# Side-chain substitutions in a nanobody designed against a DUF1876 domain-containing protein

The target is a DUF1876 domain-containing protein.

Target sequence: MPHTTEWRVRLHLFEDDDGTTKAHVVLDTGTTALTGHGTAHCHPADANVPEIGDELAAGRALRNIAQRLLNTAERDIEDTGAPRPGTRQATGWPM

Starting nanobody, numbered sequentially rather than by an antibody scheme: EVQLVESGGGVVQPGGSLRLSCVASRISELPDVMAWYRQTPGNQRDWLATIVINGDASYADSVKGRFTVSRDNAKNTVYLQMNSLRPEDTALYYCRDDENDYWGQGTLVTVSS

A model of the two together, with the target as the first chain:
């Protein structure tokens, strides 16, 4: 029987008066939380397309939290004493 | 760099309530993402709640429905309202600037008859 777990990701977008868009992502596992963030600055040529700032900030925040999650997994692997995978590609779990 | 100071801890009976405060100083405004954690002896710090600049909050399952986090940006303060307290809520409670990974010194909450 498959085992499943749900994690929740909430992304918040904010625009400052100067056209800066900030994004914050909270990953909630029920017992832990990780946070990621990203920003985008409005270029004058993009002033009529506010969605570009949202997309850039959101994309950067999601990339940031993905990297933080991968870093957490690498530390947890090292804490278990698991054998290191070969070279610099070291964070994969065996299949 | 921010300095965080927690207060409001104390001794309370089971079923009681406490309100913790976290004042941020050495900055002009409260960080966008703030969090509460707690720690019992011999254990890692446990996440409790996270609050974002617009007031939106997330809670650990163990405290959902009993604890409420809020922020007052004008006072550079984050609050944790703790209701229906249980003996297992006894811990040192920390405020954290989640963006910059700064922690306060902690305030002790003891729940016992």

All structures and changes in binding described here are computed predictions, not measurements.

## The CDR1 and CDR3 loops

The first round makes E29K in CDR1, and predicted affinity is much higher. Neither the glutamate nor the lysine holds a steady contact with the target, so the contacts do not explain the gain, although the charge reversal could act at longer range. This variant becomes the running best.

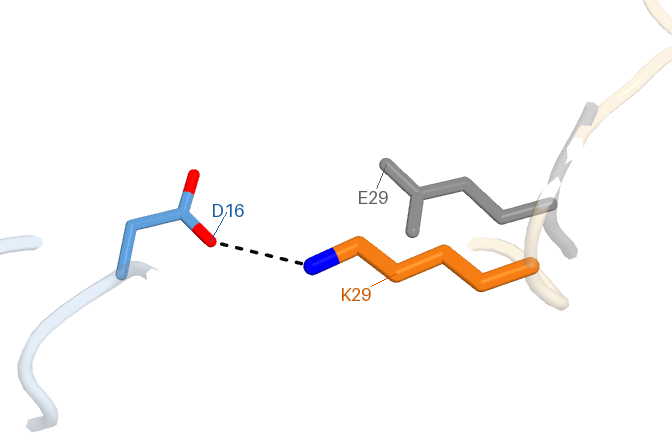
E29K and target Asp16, with the old side chain in gray, the new one in orange and the target in blue. Throughout, dashed lines are the polar contacts of just the one model drawn; only those that persist from model to model count as bonds in the text.

With E99D in CDR3, predicted affinity is much lower, and the substitution is discarded. Binder Glu99 grazes target His24, and the shorter aspartate only grazes target Lys22 and His24. Elsewhere, binder Asp98 loses its hydrogen bond to target Thr35, and binder Asp56 stops resting against target His12. The cost may therefore be indirect.

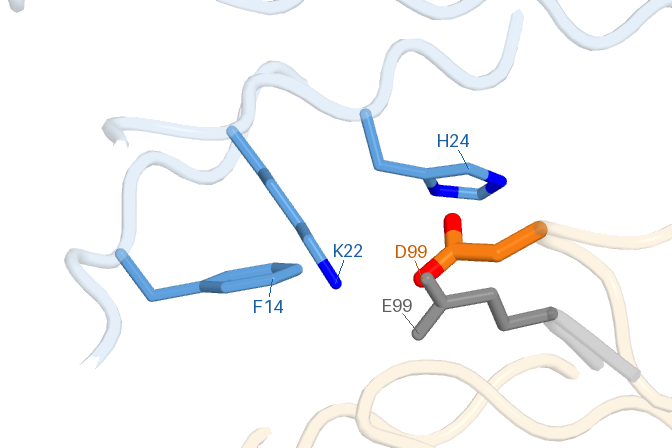
E99D with target Phe14, Lys22 and His24.

Combining D32V in CDR1 with I53V and S58N in CDR2 gives a far lower predicted affinity. In the running best, Asp32 forms a salt bridge with target Lys22 and both lies against and hydrogen-bonds to target His24. Binder Ile53 meets target Phe14, and binder Ser58 meets target Asp28. The variant cannot be placed reliably on the target and is dropped, with no single substitution identifiable as the cause.

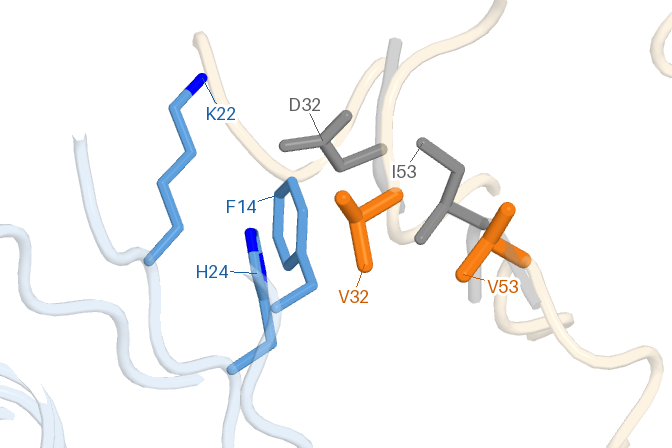
D32V and I53V with target Phe14, Lys22 and His24.

The next round makes D32S alone, and predicted affinity is again much lower, with no dependable model of the complex. Serine can form hydrogen bonds, but it is shorter than aspartate and has no charge to pair with target Lys22. The carboxylate appears to matter, and the binder keeps Asp32.

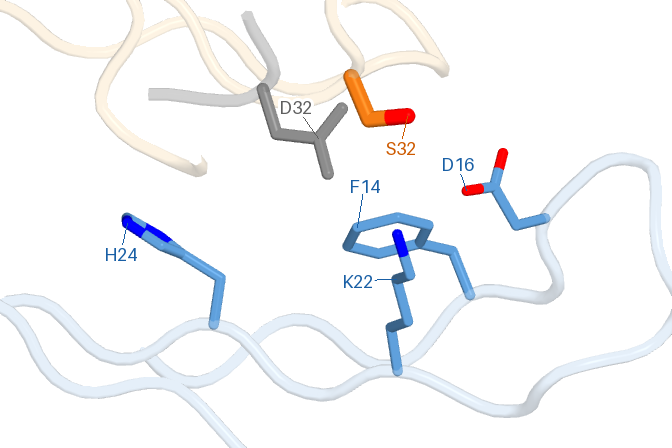
D32S with target Phe14, Asp16, Lys22 and His24.

## CDR2 and its neighbours on the target strands

Predicted affinity is far lower with N54S in CDR2. Binder Asn54 only brushes target His12, and serine makes no lasting contact, yet the nanobody shifts. Its Asp32 loses both hydrogen bond and packing with target His24 and approaches the like-charged target Asp16. Binder Val33 gains target Phe14, while framework Trp47 trades target Thr31 for Val26. The poorer setting of binder Asp32 may explain the loss, and the substitution is not kept.

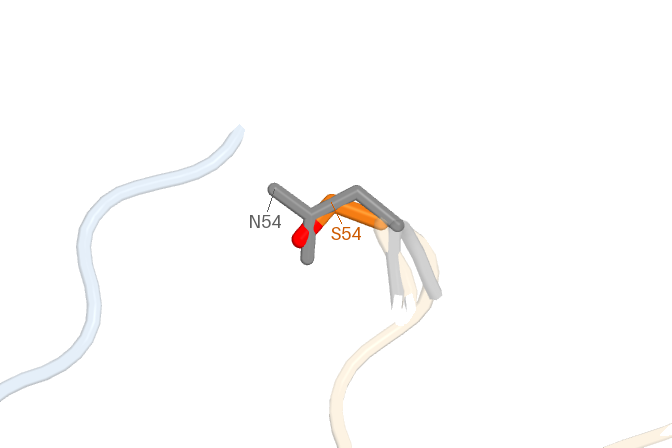
N54S with the earlier binder laid onto the new pose and no target residue near enough to draw.

When N54F and Y59G in CDR2 accompany D98T in CDR3, predicted affinity is lower. The new phenylalanine lies against target Phe14, and glycine grazes target Asp28 as the tyrosine did. Threonine gives up the hydrogen bond from binder Asp98 to target Thr35, making only light contact with target Thr35 and Arg68. That loss may outweigh the aromatic contact, but the effects cannot be separated, and all three are set aside.

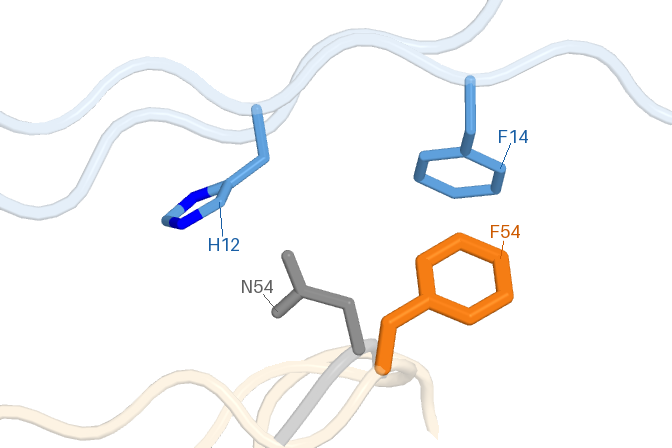
N54F with target His12 and Phe14.

D32G and V33H in CDR1, made with D98S, leave predicted affinity much lower. They remove the carboxylates that engage target Lys22, His24 and Thr35, and put a larger, polar ring where binder Val33 sits against target His24. No reliable complex emerges to show which change matters most, and the running best stands.

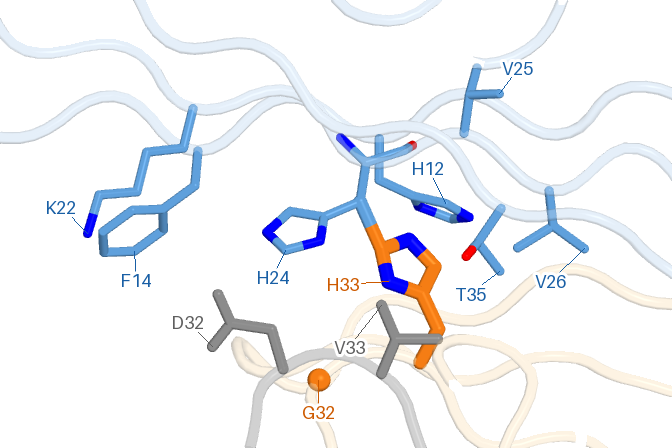
V33H and D32G with target residues including Lys22, His24 and Thr35.

For V33P alone, predicted affinity is also far lower, and the binding geometry is uncertain. Proline replaces the branched side chain that meets target His24, restricts the backbone and removes an amide hydrogen. Either lost packing or an altered loop could be responsible, and the binder retains Val33.

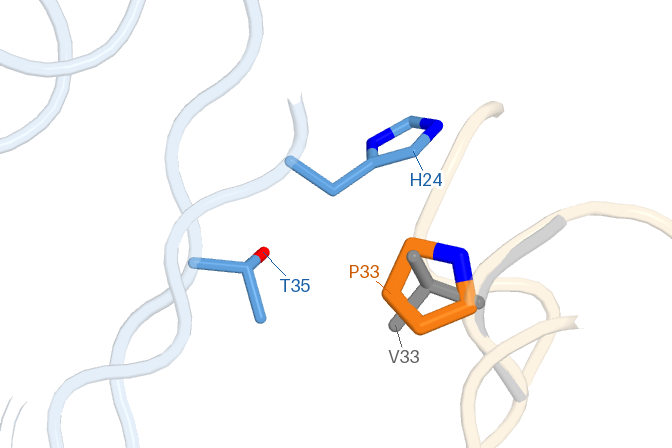
V33P laid onto the earlier design's pose, with target His24 and Thr35.

In CDR2, S58A yields a much lower predicted affinity and is rejected. Binder Ser58 rests against target Asp28, whereas the alanine variant has no trustworthy placement. Only a hydroxyl is removed, suggesting that its bulk or polarity is useful here, although it makes no modelled hydrogen bond to the target.

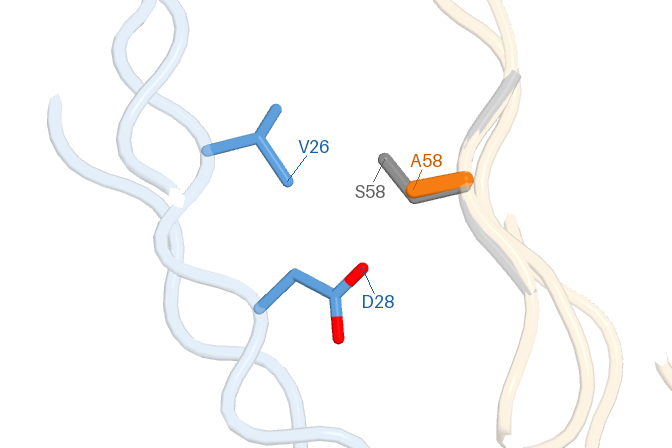
S58A laid onto the earlier design's pose, with target Val26 and Asp28.

The following round tries S58G, and predicted affinity is likewise far lower. Glycine removes the side chain that meets target Asp28 and may loosen the backbone. With the complex again unresolved, these remain inferences, and serine stays.

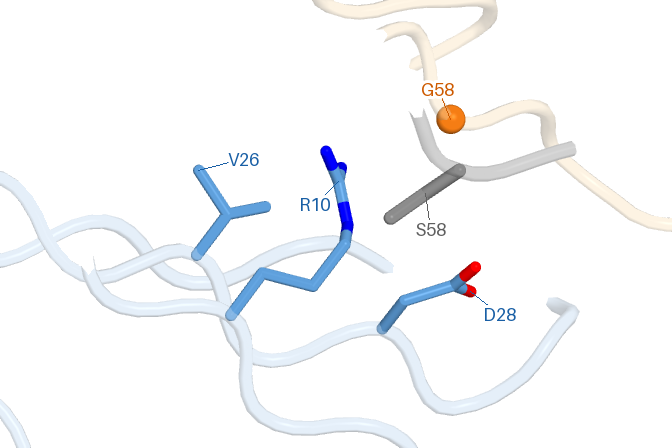
S58G with target Arg10, Val26 and Asp28.

Predicted affinity is much lower after V52S, also in CDR2. Binder Val52 presents a nonpolar surface to the ring of target His12, which a small, polar serine would probably cover poorly. The variant cannot be positioned with confidence and is not carried forward.

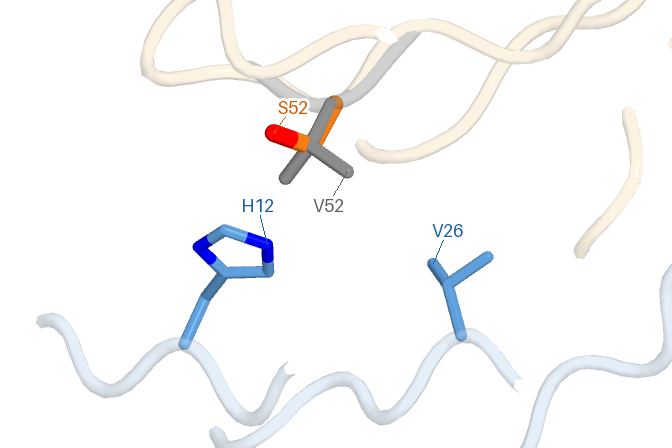
V52S laid onto the earlier design's pose, with target His12 and Val26.

## CDR3 and the surface around target Val26

With D98E in CDR3, predicted affinity is higher. The aspartate's hydrogen bond to target Thr35 gives way to packing against that residue and a backbone hydrogen bond with target His37. Binder Glu99 now forms a salt bridge with target Lys22 and lies against target His24, while binder Asp101 pairs with Arg68 on a target helix. The extra methylene seems to let this acidic loop settle closer to its basic partners. D98E joins E29K in the running best.

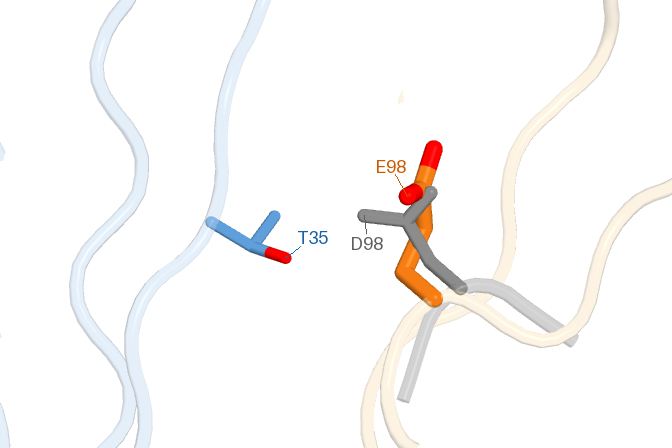
D98E with target Thr35.

A round combining T50I and S58Y in CDR2 with D101E in CDR3 also gives a higher predicted affinity. Isoleucine keeps the threonine's contact with target Val26 and offers it a fully nonpolar partner. Binder Ser58 by now only skims target Val26 and Asp28, whereas tyrosine lies against target Arg10 and Val26 and hydrogen-bonds to target His12. Binder Glu101 preserves the salt bridge with target Arg68. Tyrosine changes the contacts most visibly, but its contribution is not isolated. All three substitutions enter the running best.

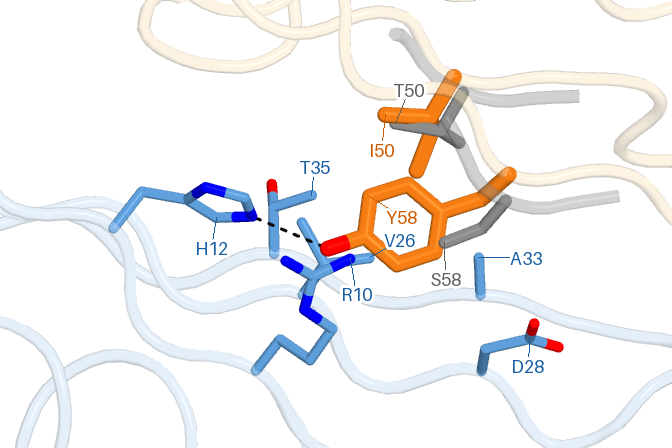
S58Y and T50I with target residues including Arg10, His12 and Val26.

## The region around target Lys22 and His24

On this background, D32S once more makes predicted affinity much lower and is discarded. Serine settles against target Phe14 in place of the aspartate's interactions with target Lys22 and His24. Binder Val33, Trp47 and Asn54 also lose their packing with target His37, Thr31 and Phe14, respectively. The same outcome on two backgrounds supports the inference that binder Asp32 anchors the interface.

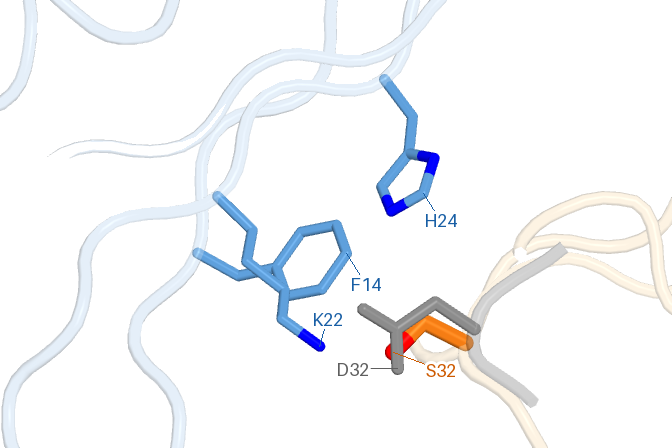
D32S with target Phe14, Lys22 and His24.

Predicted affinity is far lower when I53S and Y58I in CDR2 are made with E99Q in CDR3. Serine scarcely reaches target Phe14, which binder Ile53 covers. Binder Ile58 contacts target Arg10, Val26 and Asp28 but lacks the tyrosine's hydrogen bond to target His12, which now bonds to binder Asp56. Neutral glutamine loses the salt bridge with target Lys22 and the packing against target His24 and His37. Binder Asp32 also exchanges its hold on target Lys22 and His24 for contact with target Phe14. Losing both acidic partners of that lysine is a plausible cause, though no substitution can be singled out, and none is kept.

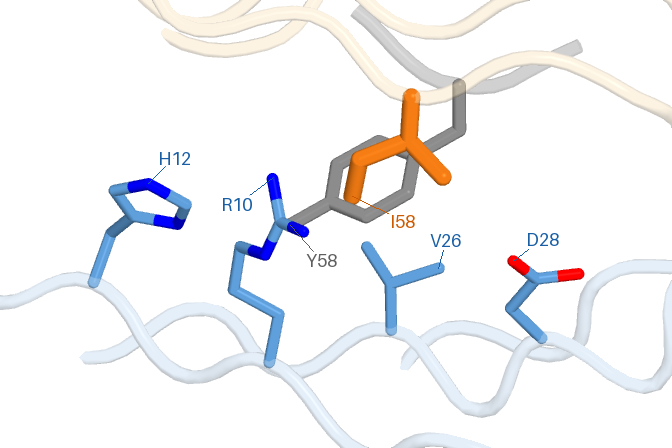
Y58I with target Arg10, His12, Val26 and Asp28.

K29E and E98D, which restore starting residues, are combined with D32Y, and predicted affinity is much lower. In the running best, Lys29 has by now formed a salt bridge with target Asp16, which glutamate cannot reproduce. Binder Tyr32 lies against target Phe14, Asp16 and Lys22 and hydrogen-bonds to that aspartate, but offers no salt bridge. Binder Asp98 keeps the glutamate's contacts and adds hydrogen bonds to target His24 and Thr35.

The nanobody also shifts. Its Asp61 pairs with target Arg8, while its Val33, Trp47 and Asn54 lose their packing with target His37, Thr31 and Phe14. The new contacts apparently fail to compensate for those lost, and the running best is unchanged.

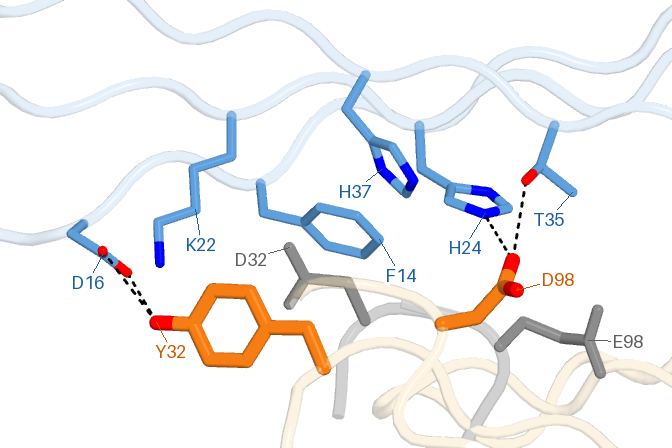
D32Y and E98D with target Phe14, Asp16, Lys22, His24, Thr35 and His37.

## The interface as a whole

The best design overall carries E29K, T50I, S58Y, D98E and D101E. Its predicted affinity is much higher than that of the starting nanobody, and its interface is modelled with confidence.

Final sequence: EVQLVESGGGVVQPGGSLRLSCVASRISKLPDVMAWYRQTPGNQRDWLAIIVINGDAYYADSVKGRFTVSRDNAKNTVYLQMNSLRPEDTALYYCRDEENEYWGQGTLVTVSS

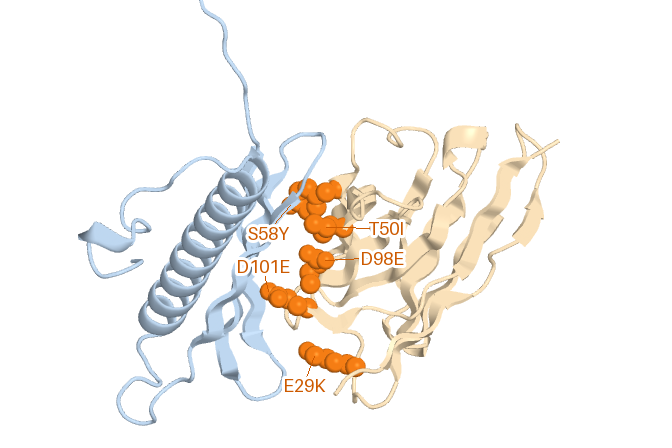
The final complex, with the target in pale blue, the binder in pale orange and side chains that differ from the start as orange spheres.

The predictions favor acidic binder residues facing the target's basic ones. Asp32 has the strongest support, engaging target Lys22 and His24. Binder Glu99 shares that lysine, while binder Asp56 and Glu101 pair with target Arg10 and Arg68, respectively. Reach appears to matter as well as charge, since glutamate is preferred to aspartate at binder positions 98 and 99. At binder position 29, near target Asp16, the preference is instead for lysine over glutamate.

Across the target's strands, the favored binder supplies branched nonpolar side chains: Val33 against target His24 and His37, Ile50 against target Val26, and Val52 and Ile53 over the patch formed by target His12 and Phe14. Binder Tyr58 combines packing with a hydrogen bond, although it is tested only alongside other substitutions, as are Ile50 and Glu101. Framework Trp47 and Asp61 hold the target loop around Gly30 to Thr32, but neither is varied.

The predictions argue against removing the binder's carboxylate at position 32, placing proline at 33, introducing serine at 52 or 54, and trimming 58 to alanine or glycine. They also favor preserving the salt bridges around target Lys22 over collecting new contacts at their expense.